How does a small protein grip a helical surface where greasy leucines and tyrosines lie among charged and polar side chains? It has to cover the former without stranding the latter away from water. Here the surface belongs to a histidine kinase from Bacillota, and the binder is an 80-residue minibinder. Every structure and binding outcome below is computed, with nothing measured.

Target sequence: MTEDELLENASKLTSITNQLKLISRLIENVEYARLSGDEPTVFYQINSGLLGIINEGLVDIQEVIKGVSDEICPD

Starting binder: MAEWLKELLKFYLPFLKAAKAISPAPDDDKYISKIEEILANPDKYSNDEVVEFIFEVIDHREENGKSAFGGGSYAALKKQ

Co-folded model of the target and the binder:
Amino acid sequence: MTEDELLENASKLTSITNQLKLISRLIENVEYARLSGDEPTVFYQINSGLLGIINEGLVDIQEVIKGVSDEICPD
Amino acid sequence: MAEWLKELLKFYLPFLKAAKAISPAPDDDKYISKIEEILANPDKYSNDEVVEFIFEVIDHREENGKSAFGGGSYAALKKQ
């Protein structure tokens, strides 16, 4: 693995770490609204498709992790 | 720019506009305009830039006693 390839993979891992932090923050905001009794806010978030958006983000992140893993340890 | 981040911004735009109407915070108009610009020019922005911007909006509203959707800090609520 070249130095450029190593740096590129490290950058990918850093980027998806930040995306995971964002997903966690979105989940916290839903839970905050629920615990606060703000039912209209929770209803809007779910019916607007926020959970679907989060799932697409998780799927994309999984593919990035798989790609980095394959490059580091090719069979 | 990742597709899920575009969809997230499309979700946030009407939500932030509604939050501004109910409980405005400083610079709300700046953040709304930035979302609109990113959606109009998605090729100009990296995933990292968009993620950092979304955190900035959420953090800013929470620092002013608001959340992006109205309310306070989840971390403070969880500790009770």

The binder meets the target through helices 1, 3 and 4 and a loop. Each step is compared with the working design, the best so far, and its changes carry forward only where stated.

What happens with Asp59Glu and Glu62Lys in helix 3, plus Gly71Thr in the loop?

Prediction: The rank holds. Glu59 preserves the salt bridge to target Arg25, while Lys62 trades its bridge for a nearby like charge. The pairing at binder position 62 therefore seems dispensable.

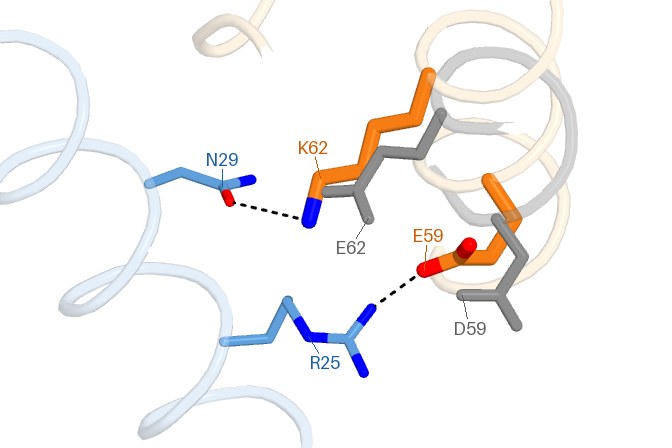
Glu62Lys and Asp59Glu, with old side chains gray, new ones orange, and target Arg25 and Asn29 blue. Here and below, any dashes link polar atoms that lie close in one sampled model; only those that persist from model to model count as bonds in the text.

How do Leu8Met and Phe11Ala in helix 1 fare with Phe55Leu in helix 3?

Prediction: Little difference is expected. Met8 loses target Leu22, and Ala11 gives up the ring's packing but makes a backbone hydrogen bond to target Tyr44. Leu55 still covers target Lys21, Leu22 and Arg25.

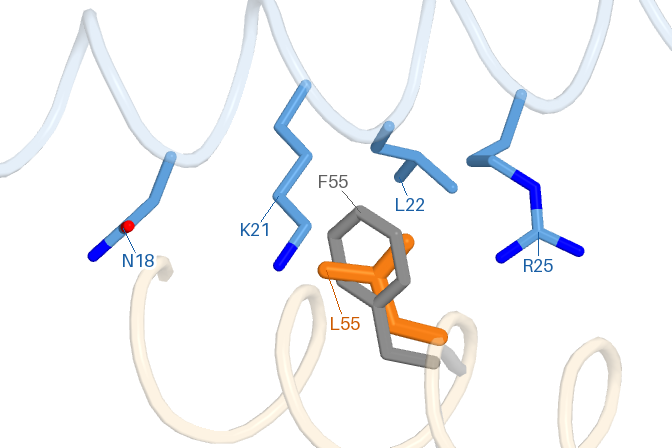
Phe55Leu beside target Lys21, Leu22 and Arg25.

What if Phe55Leu comes with Leu8Ala and, in helix 4, Leu77Ala?

Prediction: The design ranks about level. Ala8 lets go of target Leu22 and Leu26, and Ala77 keeps target Tyr32 but loses Leu35. Neither replaced leucine appears essential.

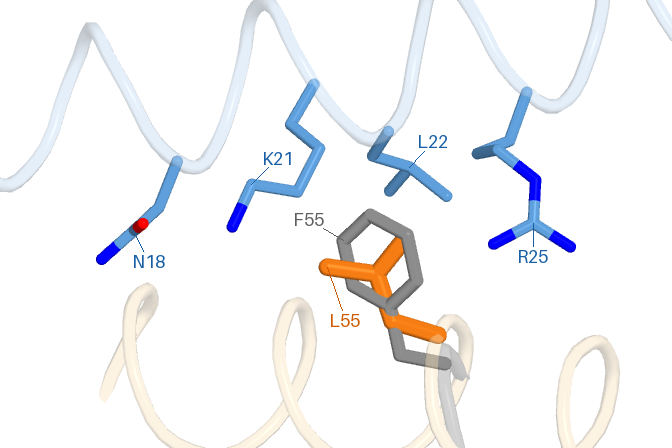
Phe55Leu with target Asn18, Lys21, Leu22 and Arg25.

What comes of Val51Phe and Ile54Val in helix 3, with Gly72Ala and Tyr74Glu in the loop?

Prediction: This ranks far lower. Binder positions 51 and 54 keep their partners, but Glu74 abandons the patch around target Tyr32, and hydrogen bonds to target Ser15 and Gln19 vanish. Lost aromatic packing or crowding by Phe51 could be responsible.

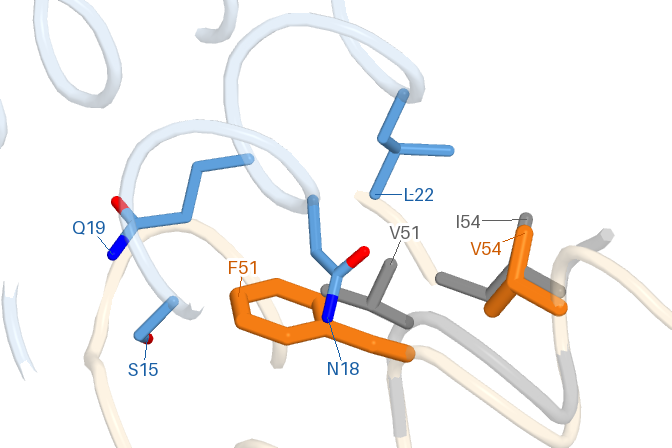
Val51Phe and Ile54Val near target Asn18, Gln19 and Leu22.

Where do Phe11Leu, Asp59Glu and Gly72Glu leave the design?

Prediction: It stays roughly in place. Leu11 packs against target Ser48, Leu50 and Ile53, a plausible hydrophobic substitute for the ring. Glu59 makes no salt bridge this time, at no evident cost.

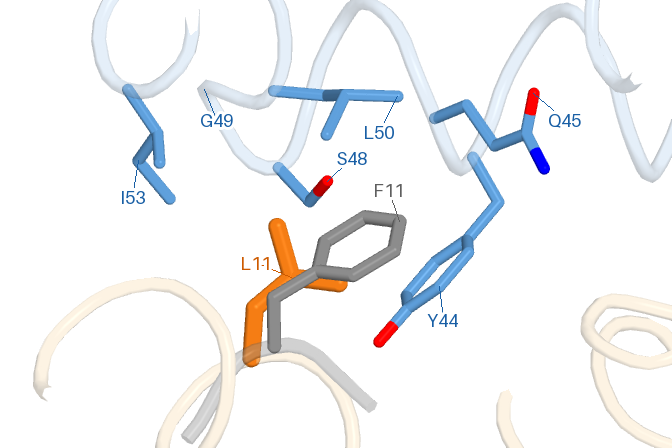
Phe11Leu among target Tyr44, Ser48, Leu50 and Ile53.

What about Pro14Ser in helix 1, with Phe69Leu and Gly72Ile in the loop?

Prediction: These changes are expected to help, and all carry forward. Where phenylalanine only grazed the surface, Leu69 settles against target Pro40, Thr41 and Tyr44, adding a backbone hydrogen bond to Thr41. Binder Ser14 and Phe15 gain backbone bonds to target Tyr44, perhaps because removing proline frees an amide and relaxes the helix. Ile72 has no lasting partner.

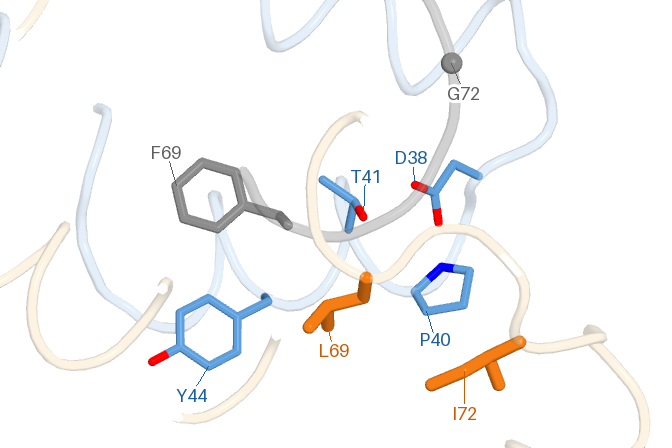
Phe69Leu and Gly72Ile near target Pro40, Thr41 and Tyr44, with the old binder overlaid on the new pose.

How does the design respond to Phe15Lys, Asp48Gln, Ser67Ala and Leu69Ala?

Prediction: Its rank hardly moves. Lys15 still lies against target Tyr44, and Gln48 in helix 3 bonds to target Asn18 instead of Ser15. Both loop alanines lose contact, so even Leu69's packing seems expendable in this combination.

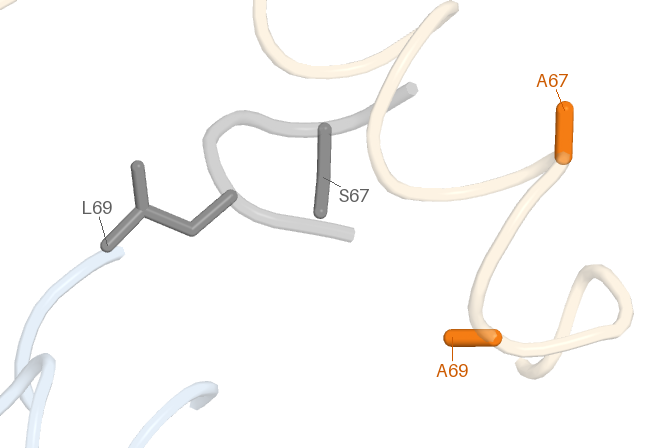
Leu69Ala and Ser67Ala, with the old binder overlaid on the new pose.

What follows from Trp4Gln and Ser14Ile in helix 1, plus Ser67Ile?

Prediction: They are expected to hurt badly, and the binder can no longer be placed reliably. Trp4 had covered target Gln19, Ile23, Glu56 and Gly57. Losing that broad ring is a likely cause, although both replaced serines also made hydrogen bonds.

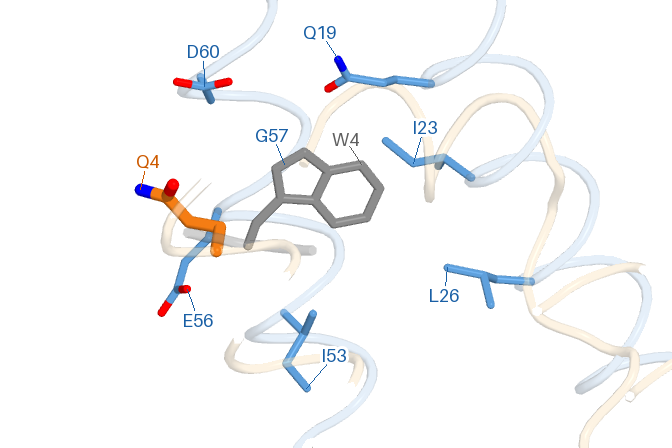
Trp4Gln overlaid on the earlier pose, near target Gln19, Ile23, Glu56 and Gly57.

How do Ser14Pro, Leu16Ile, Ala18Gln and Phe55Gln compare?

Prediction: The variant ranks lower. Polar Gln55 retains target Leu22 but leaves Lys21 and Arg25, whose long carbon stems probably favor a hydrophobic neighbor. Pro14 loses the backbone bond to target Tyr44, while binder positions 16 and 18 remain off the interface.

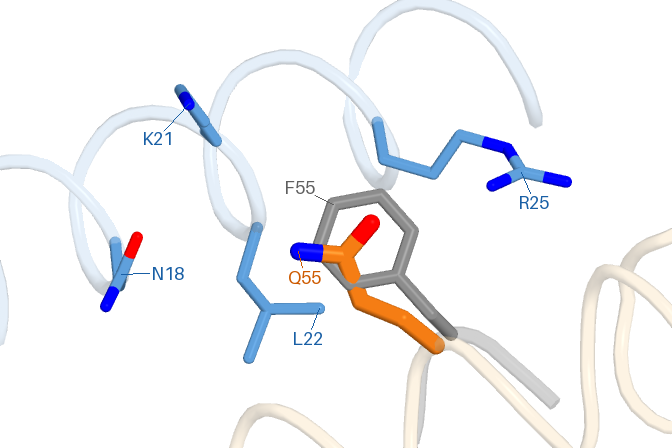
Phe55Gln facing target Lys21, Leu22 and Arg25.

What do Phe11His, Phe15Val and Ile54Tyr bring?

Prediction: The result is about even. His11 exchanges some packing for hydrogen bonds to target Gln45 and Ser48, Val15 keeps target Tyr44, and Tyr54 extends to target Leu26. These contacts may offset backbone bonds lost elsewhere.

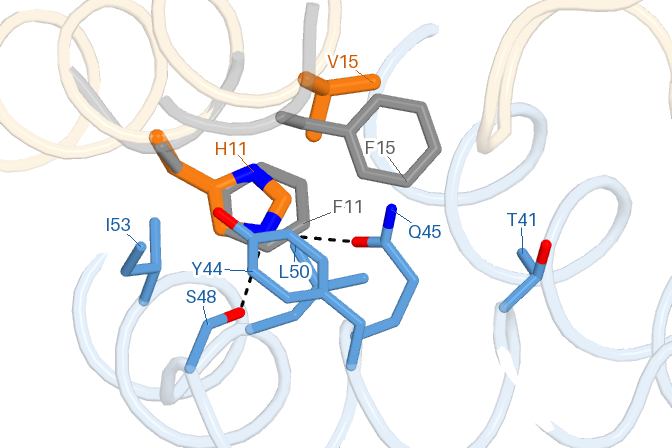
Phe11His and Phe15Val beside target Tyr44, Gln45 and Ser48.

And Phe15Tyr with Ile58Met and Leu69Ile?

Prediction: This set is expected to hurt. Ile69 shifts from the patch around target Thr41 to Leu26 and Asn29. Tyr15 also loses target Thr41, and Met58 in helix 3 loses target Asn29. Isoleucine branches close to the backbone, which may redirect the loop.

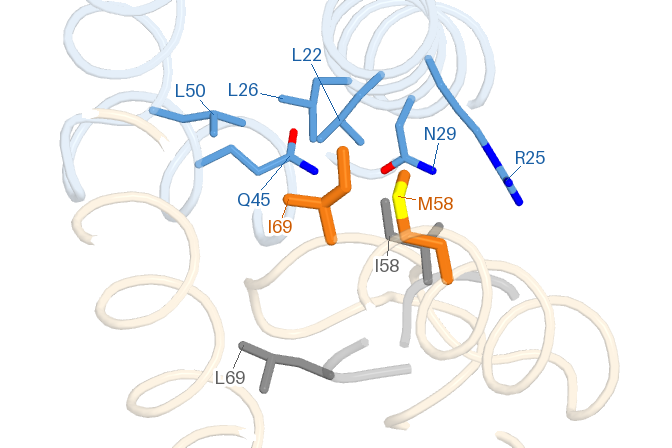
Leu69Ile and Ile58Met near target Arg25, Leu26 and Asn29, with the old binder overlaid on the new pose.

What is the effect of Ser67Gly and Gly70Ser in the loop, with Lys78Arg in helix 4?

Prediction: The variant ranks higher and becomes the working design. The contacts do not readily explain why. Both loop positions lose hydrogen bonds to target Asp38 and Arg78 finds no steady partner, though binder Ser14 adds a bond to target Tyr44.

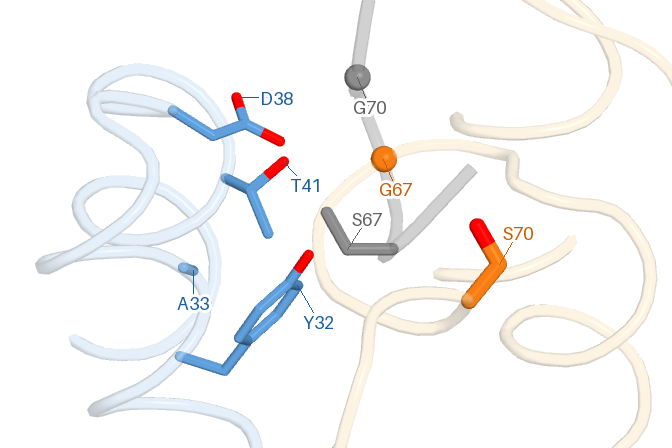
Ser67Gly and Gly70Ser near target Asp38 and Thr41.

How does it fare with Phe11Asp, Asn47Tyr, Leu69Met and Ile72Leu?

Prediction: It ranks much lower. Asp11 bonds to target Ser48 but loses Tyr44, Gln45 and Leu50, and a charge is probably costly in such hydrophobic surroundings. Binder Tyr47 and Met69 gain packing, yet hydrogen bonds to target Ser15 and Gln19 disappear.

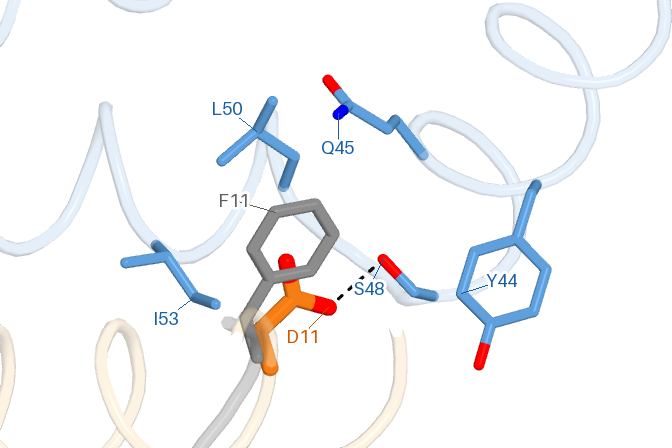
Phe11Asp among target Tyr44, Ser48, Leu50 and Ile53.

What happens when Glu7Lys and Tyr12Glu in helix 1 join Glu52Asn and Ala68Ser?

Prediction: Together they are expected to help, and all enter the working design. Lys7 keeps target Ile53 and adds a salt bridge to Glu56. Asn52 in helix 3 bonds to target Asn18, and Ser68 in the loop to target Asp38. These polar matches may outweigh Glu12's weaker contact with target Leu26.

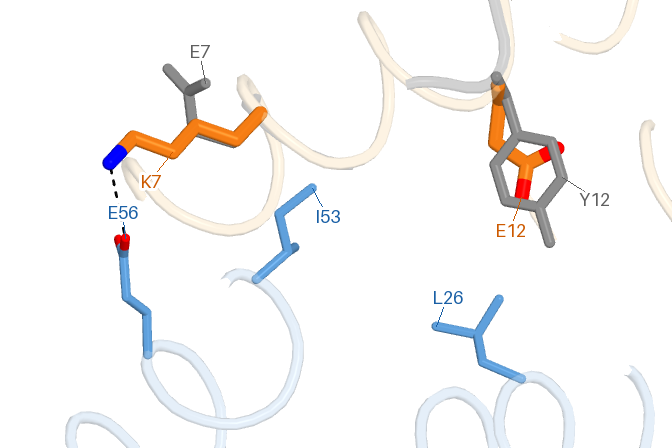
Glu7Lys and Tyr12Glu with target Leu26, Ile53 and Glu56.

Where do Phe15Leu, Ala18Ile and Phe55Leu lead?

Prediction: No clear shift results. Leu15 and Ile18 both rest against target Tyr44, and Leu55 again keeps the ring's partners. Aliphatic side chains appear sufficient here.

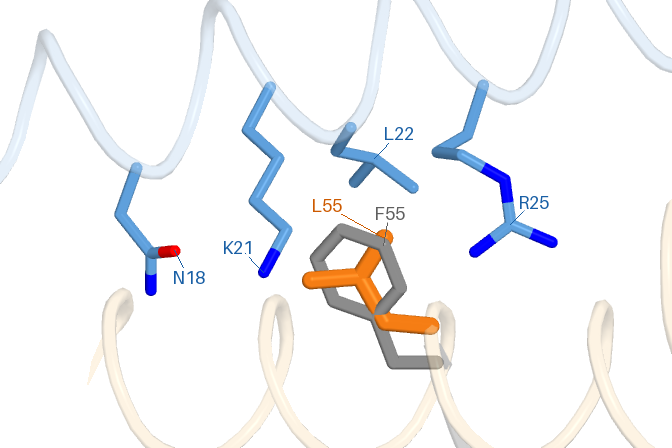
Phe55Leu against target Lys21, Leu22 and Arg25.

What of Ser14Pro, Asn52Glu, Phe55Glu and Ser68Pro?

Prediction: The rank falls sharply. Glu55 bonds to the backbone of target Leu22 but forfeits the ring's packing, despite having positive neighbors. The other changes remove hydrogen bonds to target Tyr44, Asn18 and Asp38, so the cost may be shared.

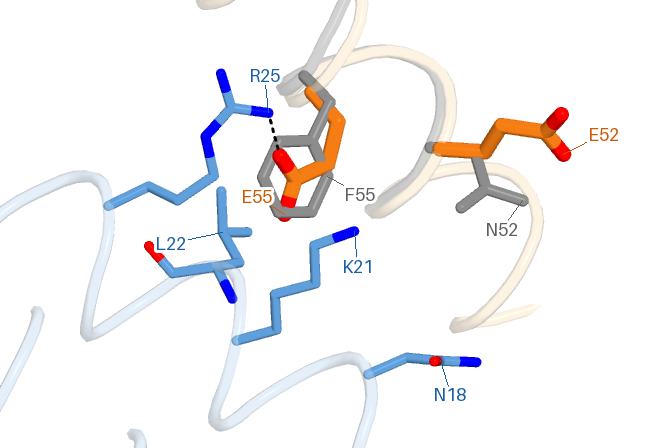
Phe55Glu and Asn52Glu near target Asn18, Lys21, Leu22 and Arg25.

How do Ser14Glu, Val51Leu and Leu69Phe turn out?

Prediction: They rank lower. Phe69 keeps leucine's contacts, but Glu14 retains only the backbone bond to target Tyr44. The larger Leu51 reaches target Gln19 and may nudge helix 3, whose bonds to target Ser15 and Asn18 break.

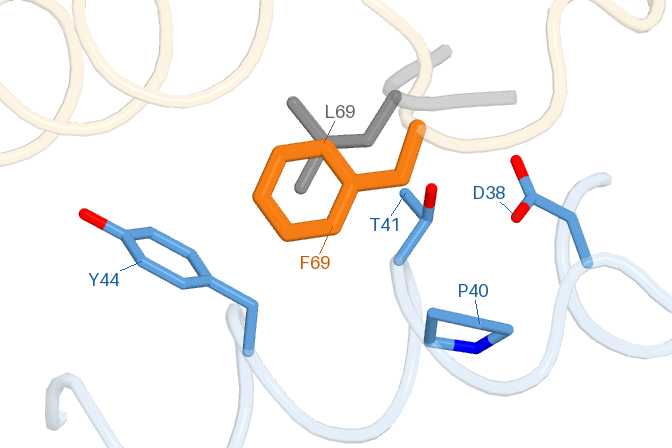
Leu69Phe beside target Pro40, Thr41 and Tyr44.

What results from Val51Tyr, Ile58Val, Asp59Arg and Arg78His?

Prediction: These are expected to hurt greatly. Tyr51 leaves target Asn18 and Leu22 for Gln19, and Arg59 loses the bridge to target Arg25, which Val58 still touches. Binder Arg78, which in the working design now bonds to target Glu28 and Asn29, keeps only target Tyr32 as histidine.

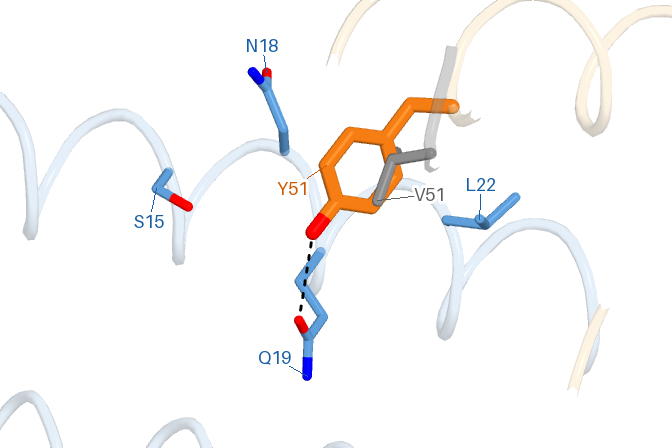
Val51Tyr near target Asn18, Gln19 and Leu22.

What do Glu12Thr, Phe15Ala, Leu69Trp and Arg78Lys do?

Prediction: The design ranks lower. Ala15 scarcely reaches target Tyr44, and Trp69, possibly too bulky, leaves the patch around target Thr41. Binder Thr12 and Lys78 make no lasting contact, and loop bonds to target Asp38 are lost.

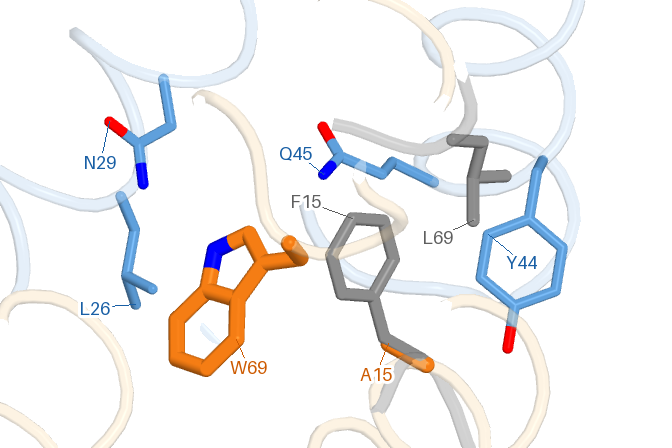
Leu69Trp and Phe15Ala near target Leu26, Asn29 and Tyr44, with the old binder overlaid on the new pose.

The best design overall combines Glu7Lys, Tyr12Glu, Pro14Ser, Glu52Asn, Ser67Gly, Ala68Ser, Phe69Leu, Gly70Ser, Gly72Ile and Lys78Arg. It ranks far higher than the start, with a confidently predicted interface.

Final binder: MAEWLKKLLKFELSFLKAAKAISPAPDDDKYISKIEEILANPDKYSNDEVVNFIFEVIDHREENGKGSLSGISYAALRKQ

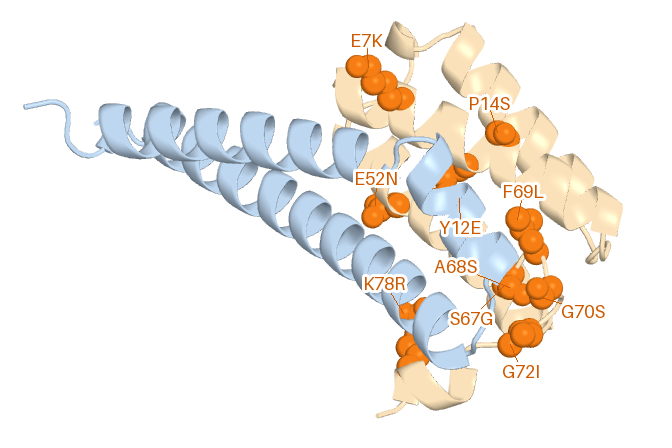
The final complex, with the target pale blue, the binder pale orange and side chains that differ from the start as orange spheres.

What, then, does this target want? Because changes come in groups, each preference is an inference. The predictions favor a hydrophobic center: binder Trp4 over target Ile23, a compact Val51 and either phenylalanine or leucine at position 55 over target Leu22, and an uncharged residue at position 11. Near target Tyr44, they favor binder Ser14 and Leu69, though alanine is tolerated at 69 in one combination, and position 15 accepts several side chains.

Around that center, they favor polar partners: binder Lys7 for target Glu56, Asn52 for target Asn18, Ser68 for target Asp38, Arg78 for target Glu28, and an acid near target Arg25. They disfavor losing the binder's Trp4 or Ser14, enlarging position 51, placing aspartate at 11, putting isoleucine or tryptophan at 69, and making position 55 polar.